# Side-chain changes in a minibinder against a predicted Eubacteriales transcriptional regulator

The target is a predicted transcriptional regulator from Eubacteriales.

Target sequence: MIKYDRFWETLKKRHISQYYLINECGIEKRLLRRLRDNENVEIFSLDRICTVLNCDLDDIVEYVPNNPDITEDAKTAQKEAAASHPAHTPSK

Starting binder sequence: GPNEAEVKRLVQLIAYYAEQKNFAMAKALMRYLKAHASGDLSPRGRQRIRMGDAYVERLEAQARLDALLGNN

Predicted complex (target, then binder):
Amino acid sequence: MIKYDRFWETLKKRHISQYYLINECGIEKRLLRRLRDNENVEIFSLDRICTVLNCDLDDIVEYVPNNPDITEDAKTAQKEAAASHPAHTPSK
Amino acid sequence: GPNEAEVKRLVQLIAYYAEQKNFAMAKALMRYLKAHASGDLSPRGRQRIRMGDAYVERLEAQARLDALLGNN
């Protein structure tokens, strides 16, 4: 899951209003709503936010692996793959 | 009095306090700005003051409505 909690914390730490982002920085209200709801946004939109705030991407986004069903399936597939090809599996 | 850059900064700060529901601070800063802003502000500078003032009023009205409806 991609989360934008860090974006809102960055605004709060810097005392930056959403009003300022909209009316002085050209950020769209719809983008702020999508960030609030953790919805899909374009990577170019994230680039604009980093530019406006003079910050890095990790100041606005966080990846949180949170699908336990997919994680269990991945563990099962990895276990079966390891049993089939133990000597040539690349390590991470 | 506040010049173009100071007006821009103050209006952004006023909006920040209104968004935090600190309407007492937002309105106090807006009163200061209206009373002391430079008489030679550009049309854009004057617009910033008007738009900021309207924004504070809109947010305070919304907060009062939310309190009346029990939304806090």

All structures and binding effects described here are computed rather than measured.

## Round 1: G to S at position 70

Changing G to S at binder position 70 has essentially no effect on predicted engagement of the target. This residue sits in a loop near the C terminus, and neither glycine nor serine makes a lasting contact with the target. The added hydroxyl has no steady partner across the interface, and the starting design remains the reference.

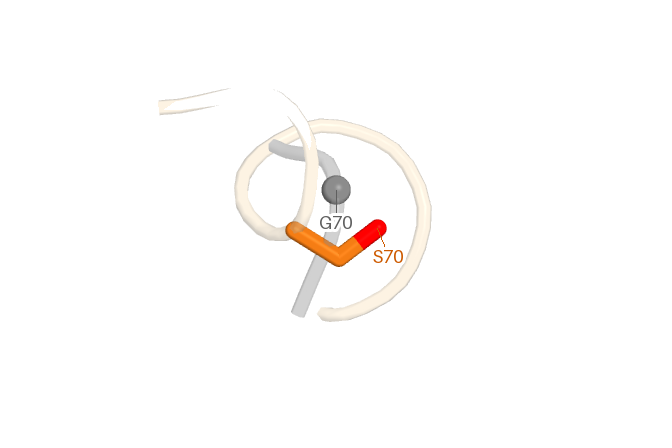
G to S at position 70, with the old binder overlaid on the new pose, the old residue gray and the new orange; target residues, blue in close-ups, are too distant to appear. The close-ups each come from a single predicted structure, whose polar contacts are dashed; the description keeps to bonds found in a majority of the models.

## Round 2: K to V at position 8

In terms of predicted binding, K to V at position 8 is an improvement over the reference. The lysine, on helix 1, lies against target E24 without forming a salt bridge, and valine keeps that contact. Elsewhere, binder R44 loses its salt bridge to the same glutamate, so the contacts alone do not explain the gain. Possibly a compact nonpolar side chain is cheaper to hold in place than a flexible lysine. The V8 design becomes the reference.

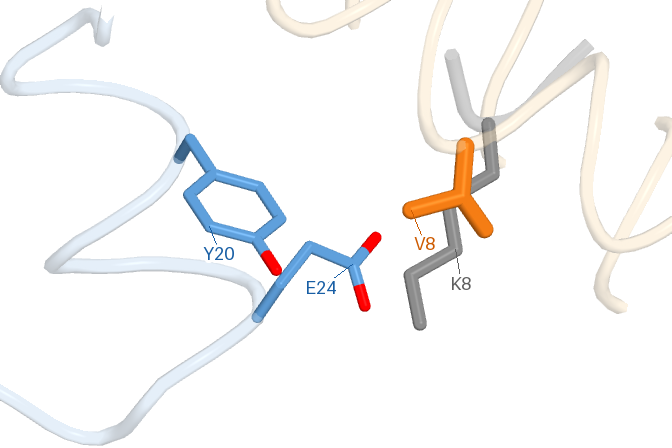
K to V at position 8, with target Y20 and E24.

## Round 3: Y to F at position 16

With Y changed to F at position 16, the binder is predicted to bind better than the reference. The tyrosine on helix 1 rests against the target loop formed by H15, I16 and S17. Phenylalanine covers the same loop and also reaches target K12 in the adjoining helix. My reading is that the ring does the useful work and settles more comfortably without a hydroxyl to accommodate. F16 is carried forward with V8.

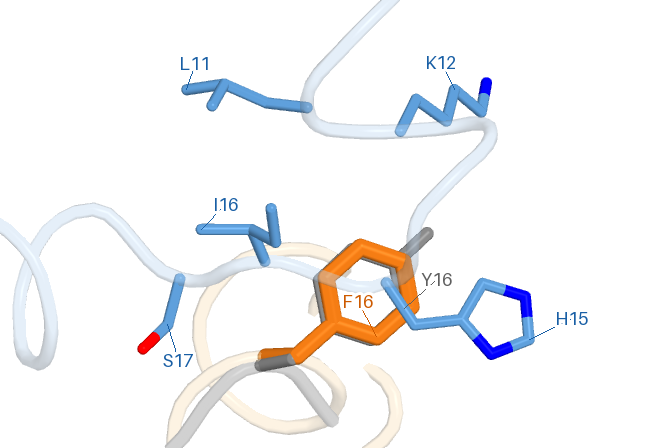
Y to F at position 16, with target L11, K12, H15, I16 and S17.

## Round 4: F to I at position 16

On changing F to I at position 16, computed binding deteriorates sharply. Phenylalanine spans target K12 and the loop from H15 to S17, whereas the isoleucine variant cannot be placed reliably on the target. Isoleucine is hydrophobic too, but it is shorter and branches next to the backbone, so it probably cannot reproduce the broad face of the ring. The reference keeps F16.

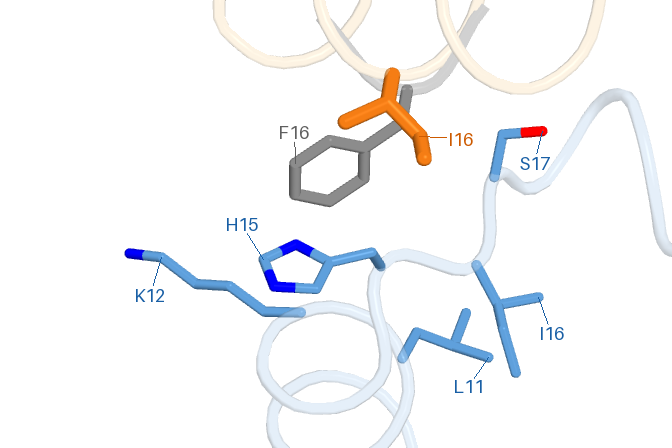
F to I at position 16, alongside target L11, K12 and H15 through S17.

## Round 5: F to Q at position 16

Against the target, the form with F to Q at position 16 is predicted to perform far worse than the reference. No trustworthy bound arrangement emerges, so there are no new contacts to compare with those of the ring. Glutamine has reasonable reach, but a flexible chain ending in a polar amide seems a poor cover for target K12 and the neighboring loop. The change is dropped.

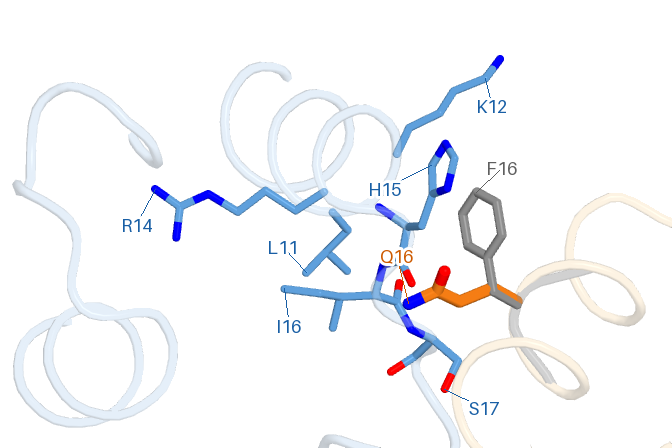
F to Q at position 16, overlaid on the earlier design's pose, with target L11, K12 and R14 through S17.

## Round 6: M to K at position 51

With M to K at position 51, the modelled affinity hardly moves. Methionine on helix 3 only grazes target Y19 and N23, and lysine does the same. A position this marginal can apparently take either a nonpolar or a charged side chain, presumably because the tip can stay in solvent. The reference retains M51.

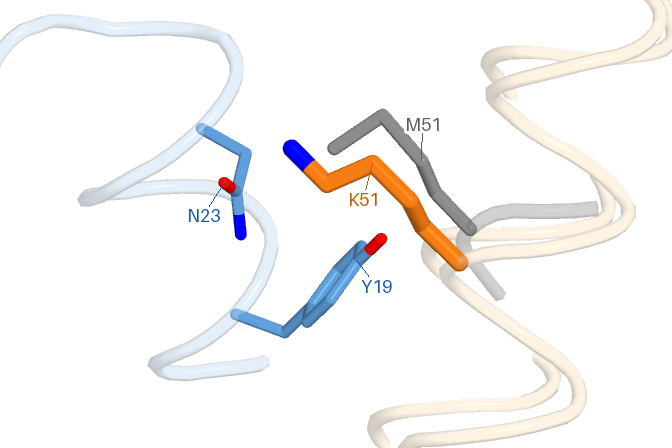
M to K at position 51, with target Y19 and N23.

## Round 7: Q to N at position 12

The predicted outcome of Q to N at position 12 is better engagement of the target. Glutamine on helix 1 hydrogen bonds to the backbone of target H15 and S17 and to the S17 side chain, while leaning on target Y20. Asparagine preserves these interactions, although the bond from the binder's own backbone to target S17 disappears.

Nearby, binder V8 gains contact with target Y20, and binder V11 with target Y19. I infer that an amide shorter by one methylene lets helix 1 sit more snugly against these tyrosines. N12 joins V8 and F16 in the reference.

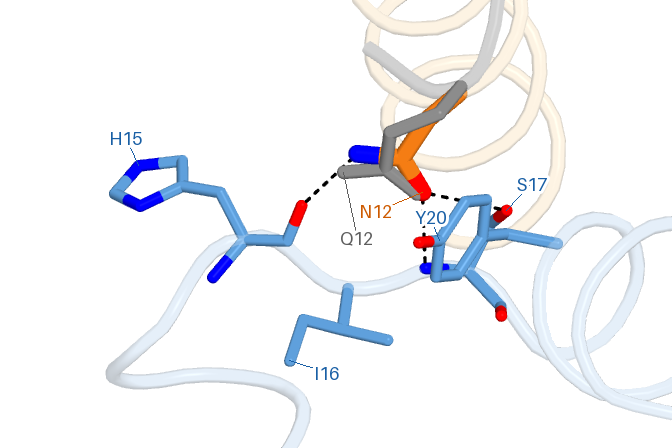
Q to N at position 12, with target H15, I16, S17 and Y20.

## Round 8: Y to E at position 17

For computed binding, Y to E at position 17 is neither a gain nor a loss. This helix 1 tyrosine merely brushes target H15, and glutamate has no persistent partner on the target. Although it is next in sequence to binder F16, its ring appears to contribute little to the interface. The reference is unchanged.

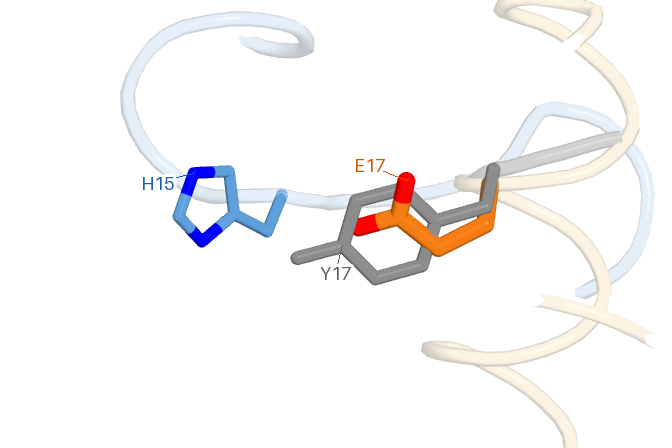
Y to E at position 17, with target H15.

## Round 9: E to R at position 19

Carrying E to R at position 19, the binder is severely impaired in predicted binding. The glutamate on helix 1 fits against target S17 and Q18 and hydrogen bonds to the backbone of target Q18 and Y19. With arginine, no dependable placement is found.

Target Q18 and Y19 begin a helix, where exposed backbone NH groups and the helix dipole generally favor a carboxylate. Arginine brings donors and positive charge to a site that probably wants the opposite. Binder E19 stays.

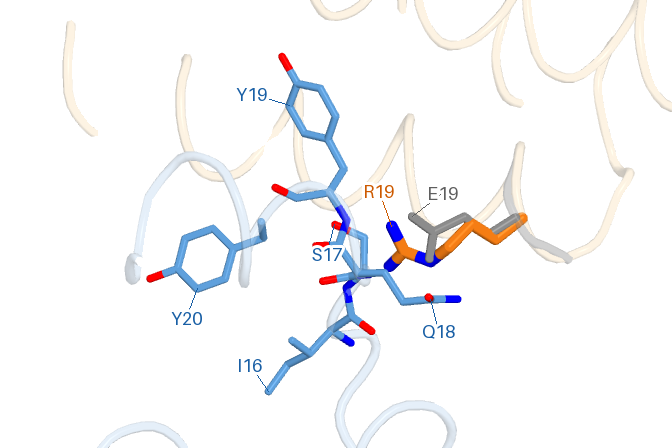
E to R at position 19, superimposed on the earlier design's pose, with target I16 through Y20.

## Round 10: L to N at position 13

After L to N at position 13, predicted binding falls below that of the reference. Both residues make only glancing contact with target H15, so the contacts do not account for the loss. Asparagine is a much poorer helix former than leucine, and it might unsettle helix 1 between binder N12 and F16. The leucine is retained.

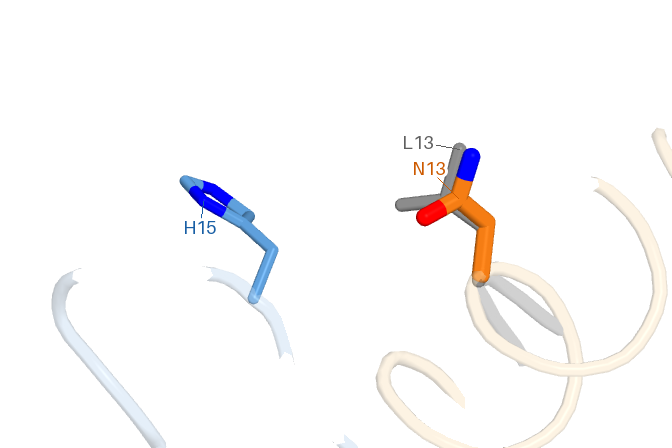
L to N at position 13, with target H15.

## Round 11: V to I at position 8

The form with V to I at position 8 performs on a par with the reference in the predictions. Isoleucine sits against target Y20 and E24 just as valine does. Both are nonpolar and beta-branched, and the site seems to have room for the extra carbon without rewarding it. The reference keeps V8.

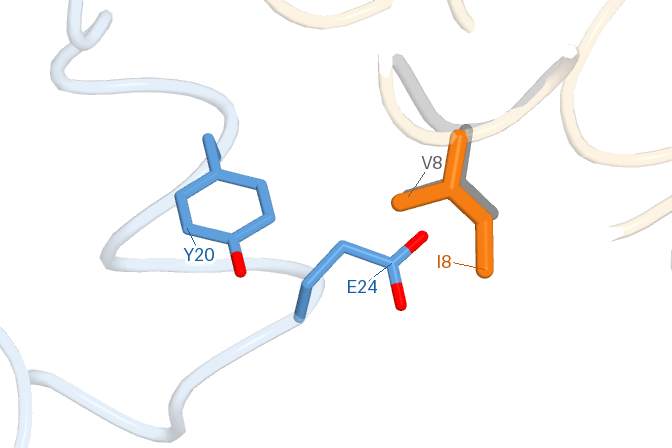
V to I at position 8, with target Y20 and E24.

## Round 12: R to Q at position 48

With R to Q at position 48, the expected affinity moves downward. Arginine reaches from helix 3 to form a salt bridge with target E24, and glutamine replaces this with a neutral hydrogen bond. Because the partner is the same, the loss suggests that the positive charge, perhaps helped by arginine's length, matters beyond simple hydrogen bonding. R48 is kept.

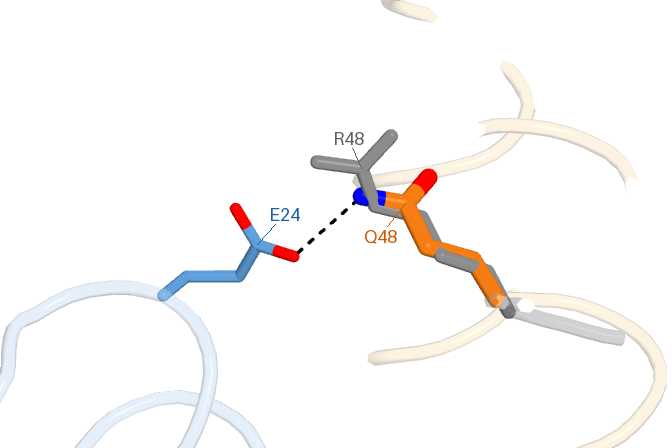
R to Q at position 48, with target E24.

## Round 13: E to H at position 19

The result of E to H at position 19 is a large loss in predicted engagement. Where glutamate bonds to the backbone of target Q18 and Y19, the histidine variant has no convincing binding mode. Histidine can accept a hydrogen bond, but its mostly neutral ring probably lacks both the charge and the geometry to cap that helix as a carboxylate does. The reference keeps its glutamate.

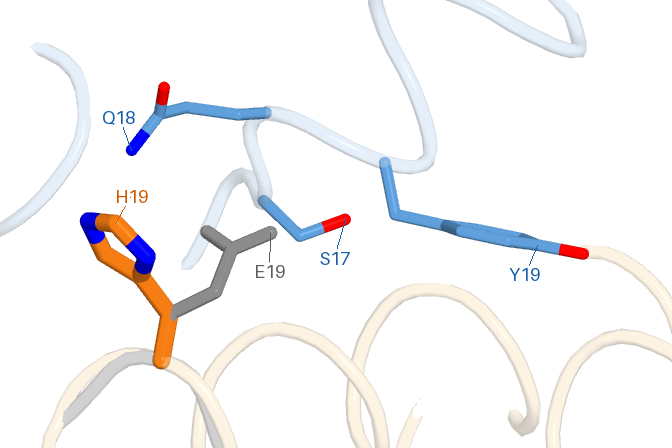
E to H at position 19, overlaid on the earlier design's pose, with target S17, Q18 and Y19.

## Round 14: F to N at position 16

In terms of modelled binding, F to N at position 16 is a long step backward. Asparagine still touches target S17, but the contacts with target K12, H15 and I16 are gone. The small polar side chain leaves most of the patch uncovered, which supports the idea that broad nonpolar coverage is what phenylalanine contributes. F16 remains in place.

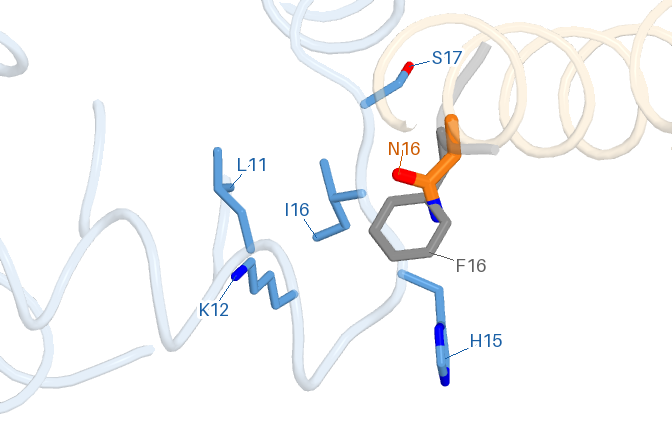
F to N at position 16, with target L11, K12, H15, I16 and S17.

## Round 15: E to Y at position 19

With E changed to Y at position 19, the binder is predicted to bind far more poorly than the reference. Glutamate's hold on the target backbone at Q18 and Y19 gives way to a complex too uncertain to interpret. A hydroxyl on a bulky ring is apparently no substitute. Arginine, histidine and tyrosine are all larger than glutamate and all lack its negative charge, so crowding and lost capping could both contribute. The change is not kept.

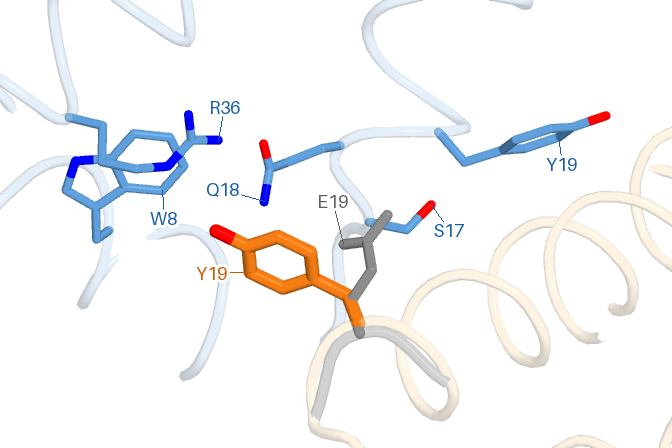
E to Y at binder position 19, superimposed on the earlier design's pose, with target W8, S17, Q18, Y19 and R36.

## Round 16: E to N at position 4

On changing E to N at position 4, predicted binding holds steady. The position lies near the start of helix 1, and neither side chain engages the target consistently. Unlike binder E19, this glutamate has no partner across the interface, which is probably why its charge is dispensable. The reference stays as it is.

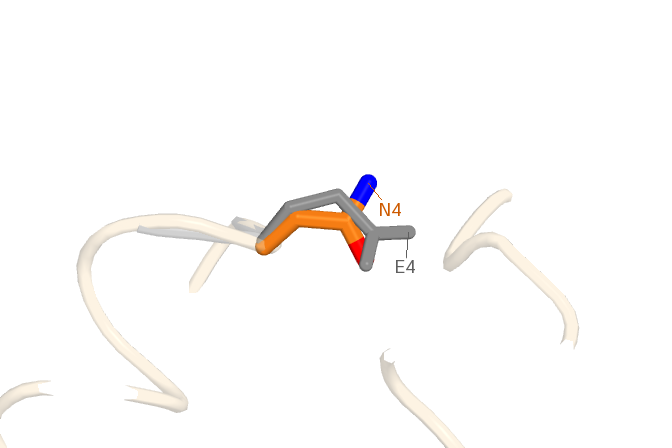
E to N at position 4, with no target residue near enough to be shown.

## Round 17: A to M at position 15

The form with A to M at position 15 fares far worse than the reference in predicted binding. Alanine on helix 1 sets its methyl group against target Y19, while the methionine variant cannot be positioned with any assurance. Contact through so short a side chain implies a close approach, and methionine probably pushes the surfaces apart. A15 is retained.

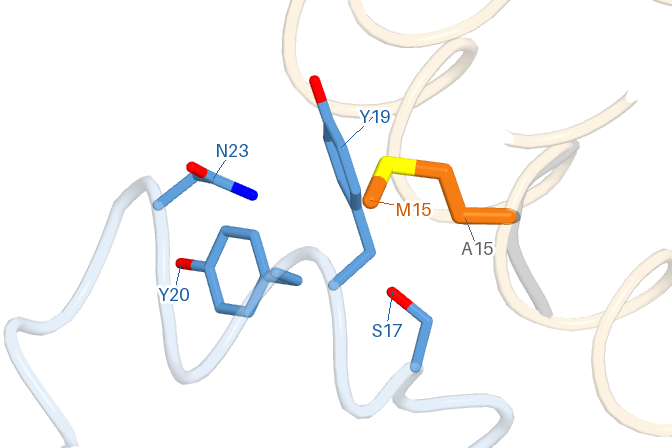
A to M at position 15, overlaid on the earlier design's pose, with target S17, Y19, Y20 and N23.

## Round 18: A to N at position 15

With A to N at position 15, the computed affinity drops steeply. Again the variant lacks a reliable bound structure, so I cannot say what replaces alanine's contact with target Y19. Asparagine is polar and methionine nonpolar, yet both do badly, which points to size as the likely shared problem. Asparagine's weak helix preference may add to the cost. The reference keeps A15.

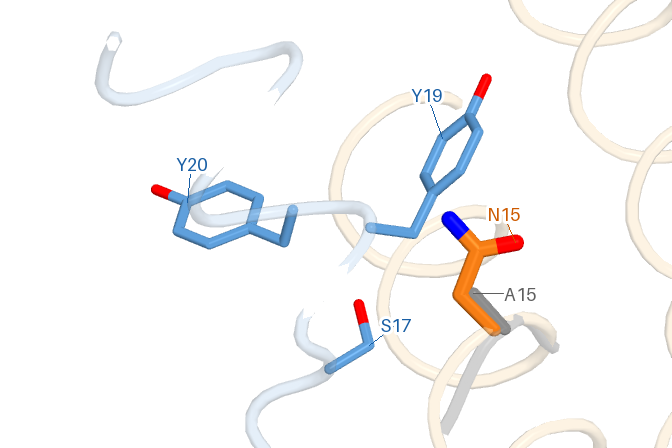
A to N at position 15, superimposed on the earlier design's pose, with target S17, Y19 and Y20.

## Round 19: F to L at position 16

The predicted outcome of F to L at position 16 is weaker engagement of the target. Leucine holds on to target H15, I16 and S17 but loses target K12. The penalty is milder than with isoleucine, glutamine or asparagine, plausibly because leucine, like phenylalanine, is both nonpolar and unbranched at the beta carbon. It still seems too short to cover the whole patch, and F16 stays.

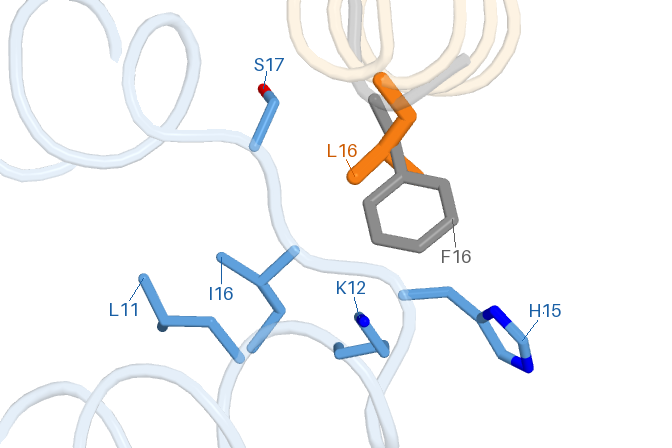
F to L at position 16, alongside target L11, K12 and H15 through S17.

## The best design and what the target wants

The best design combines K to V at position 8, Q to N at position 12 and Y to F at position 16. It is predicted to bind far better than the starting design, and its interface is modelled with confidence.

Final binder sequence: GPNEAEVVRLVNLIAFYAEQKNFAMAKALMRYLKAHASGDLSPRGRQRIRMGDAYVERLEAQARLDALLGNN

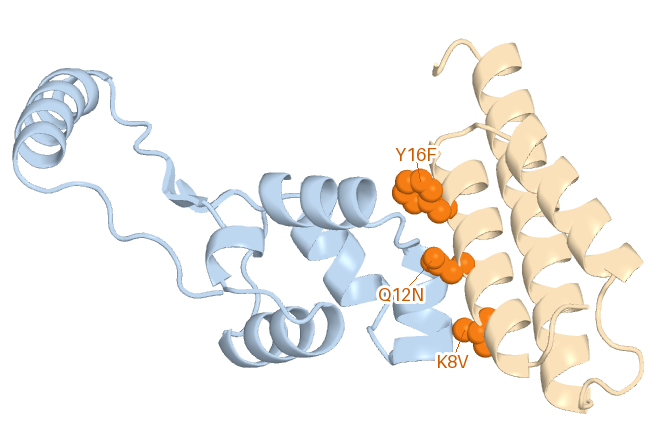
The whole final complex, with the target pale blue, the binder pale orange and the side chains that differ from the start as orange spheres.

The predictions favor a binder that lays helix 1 closely along the target's H15 to S17 loop and the helix that follows. Binder position 8 does best with a branched nonpolar residue, valine or isoleucine, against target Y20 and E24. Position 12 prefers the short amide of asparagine for hydrogen bonding to the loop. Position 15 favors a small alanine against target Y19, a ring also contacted by binder V11 and Y55, neither of which is varied here.

At binder position 16, phenylalanine is the favored cover for target K12 and the loop. The useful charges appear to be binder E19, capping the target helix at Q18 and Y19, and binder R48 on helix 3, pairing with target E24.

The predictions argue most strongly against enlarging binder position 15, placing isoleucine or a polar amide at 16, and exchanging the glutamate at 19 for a basic or aromatic residue. Leucine at 16, glutamine at 48 and asparagine at 13 carry smaller but clear penalties, the last despite hardly meeting the target. The changes tried at peripheral positions 4, 17, 51 and 70 are tolerated but bring no predicted gain.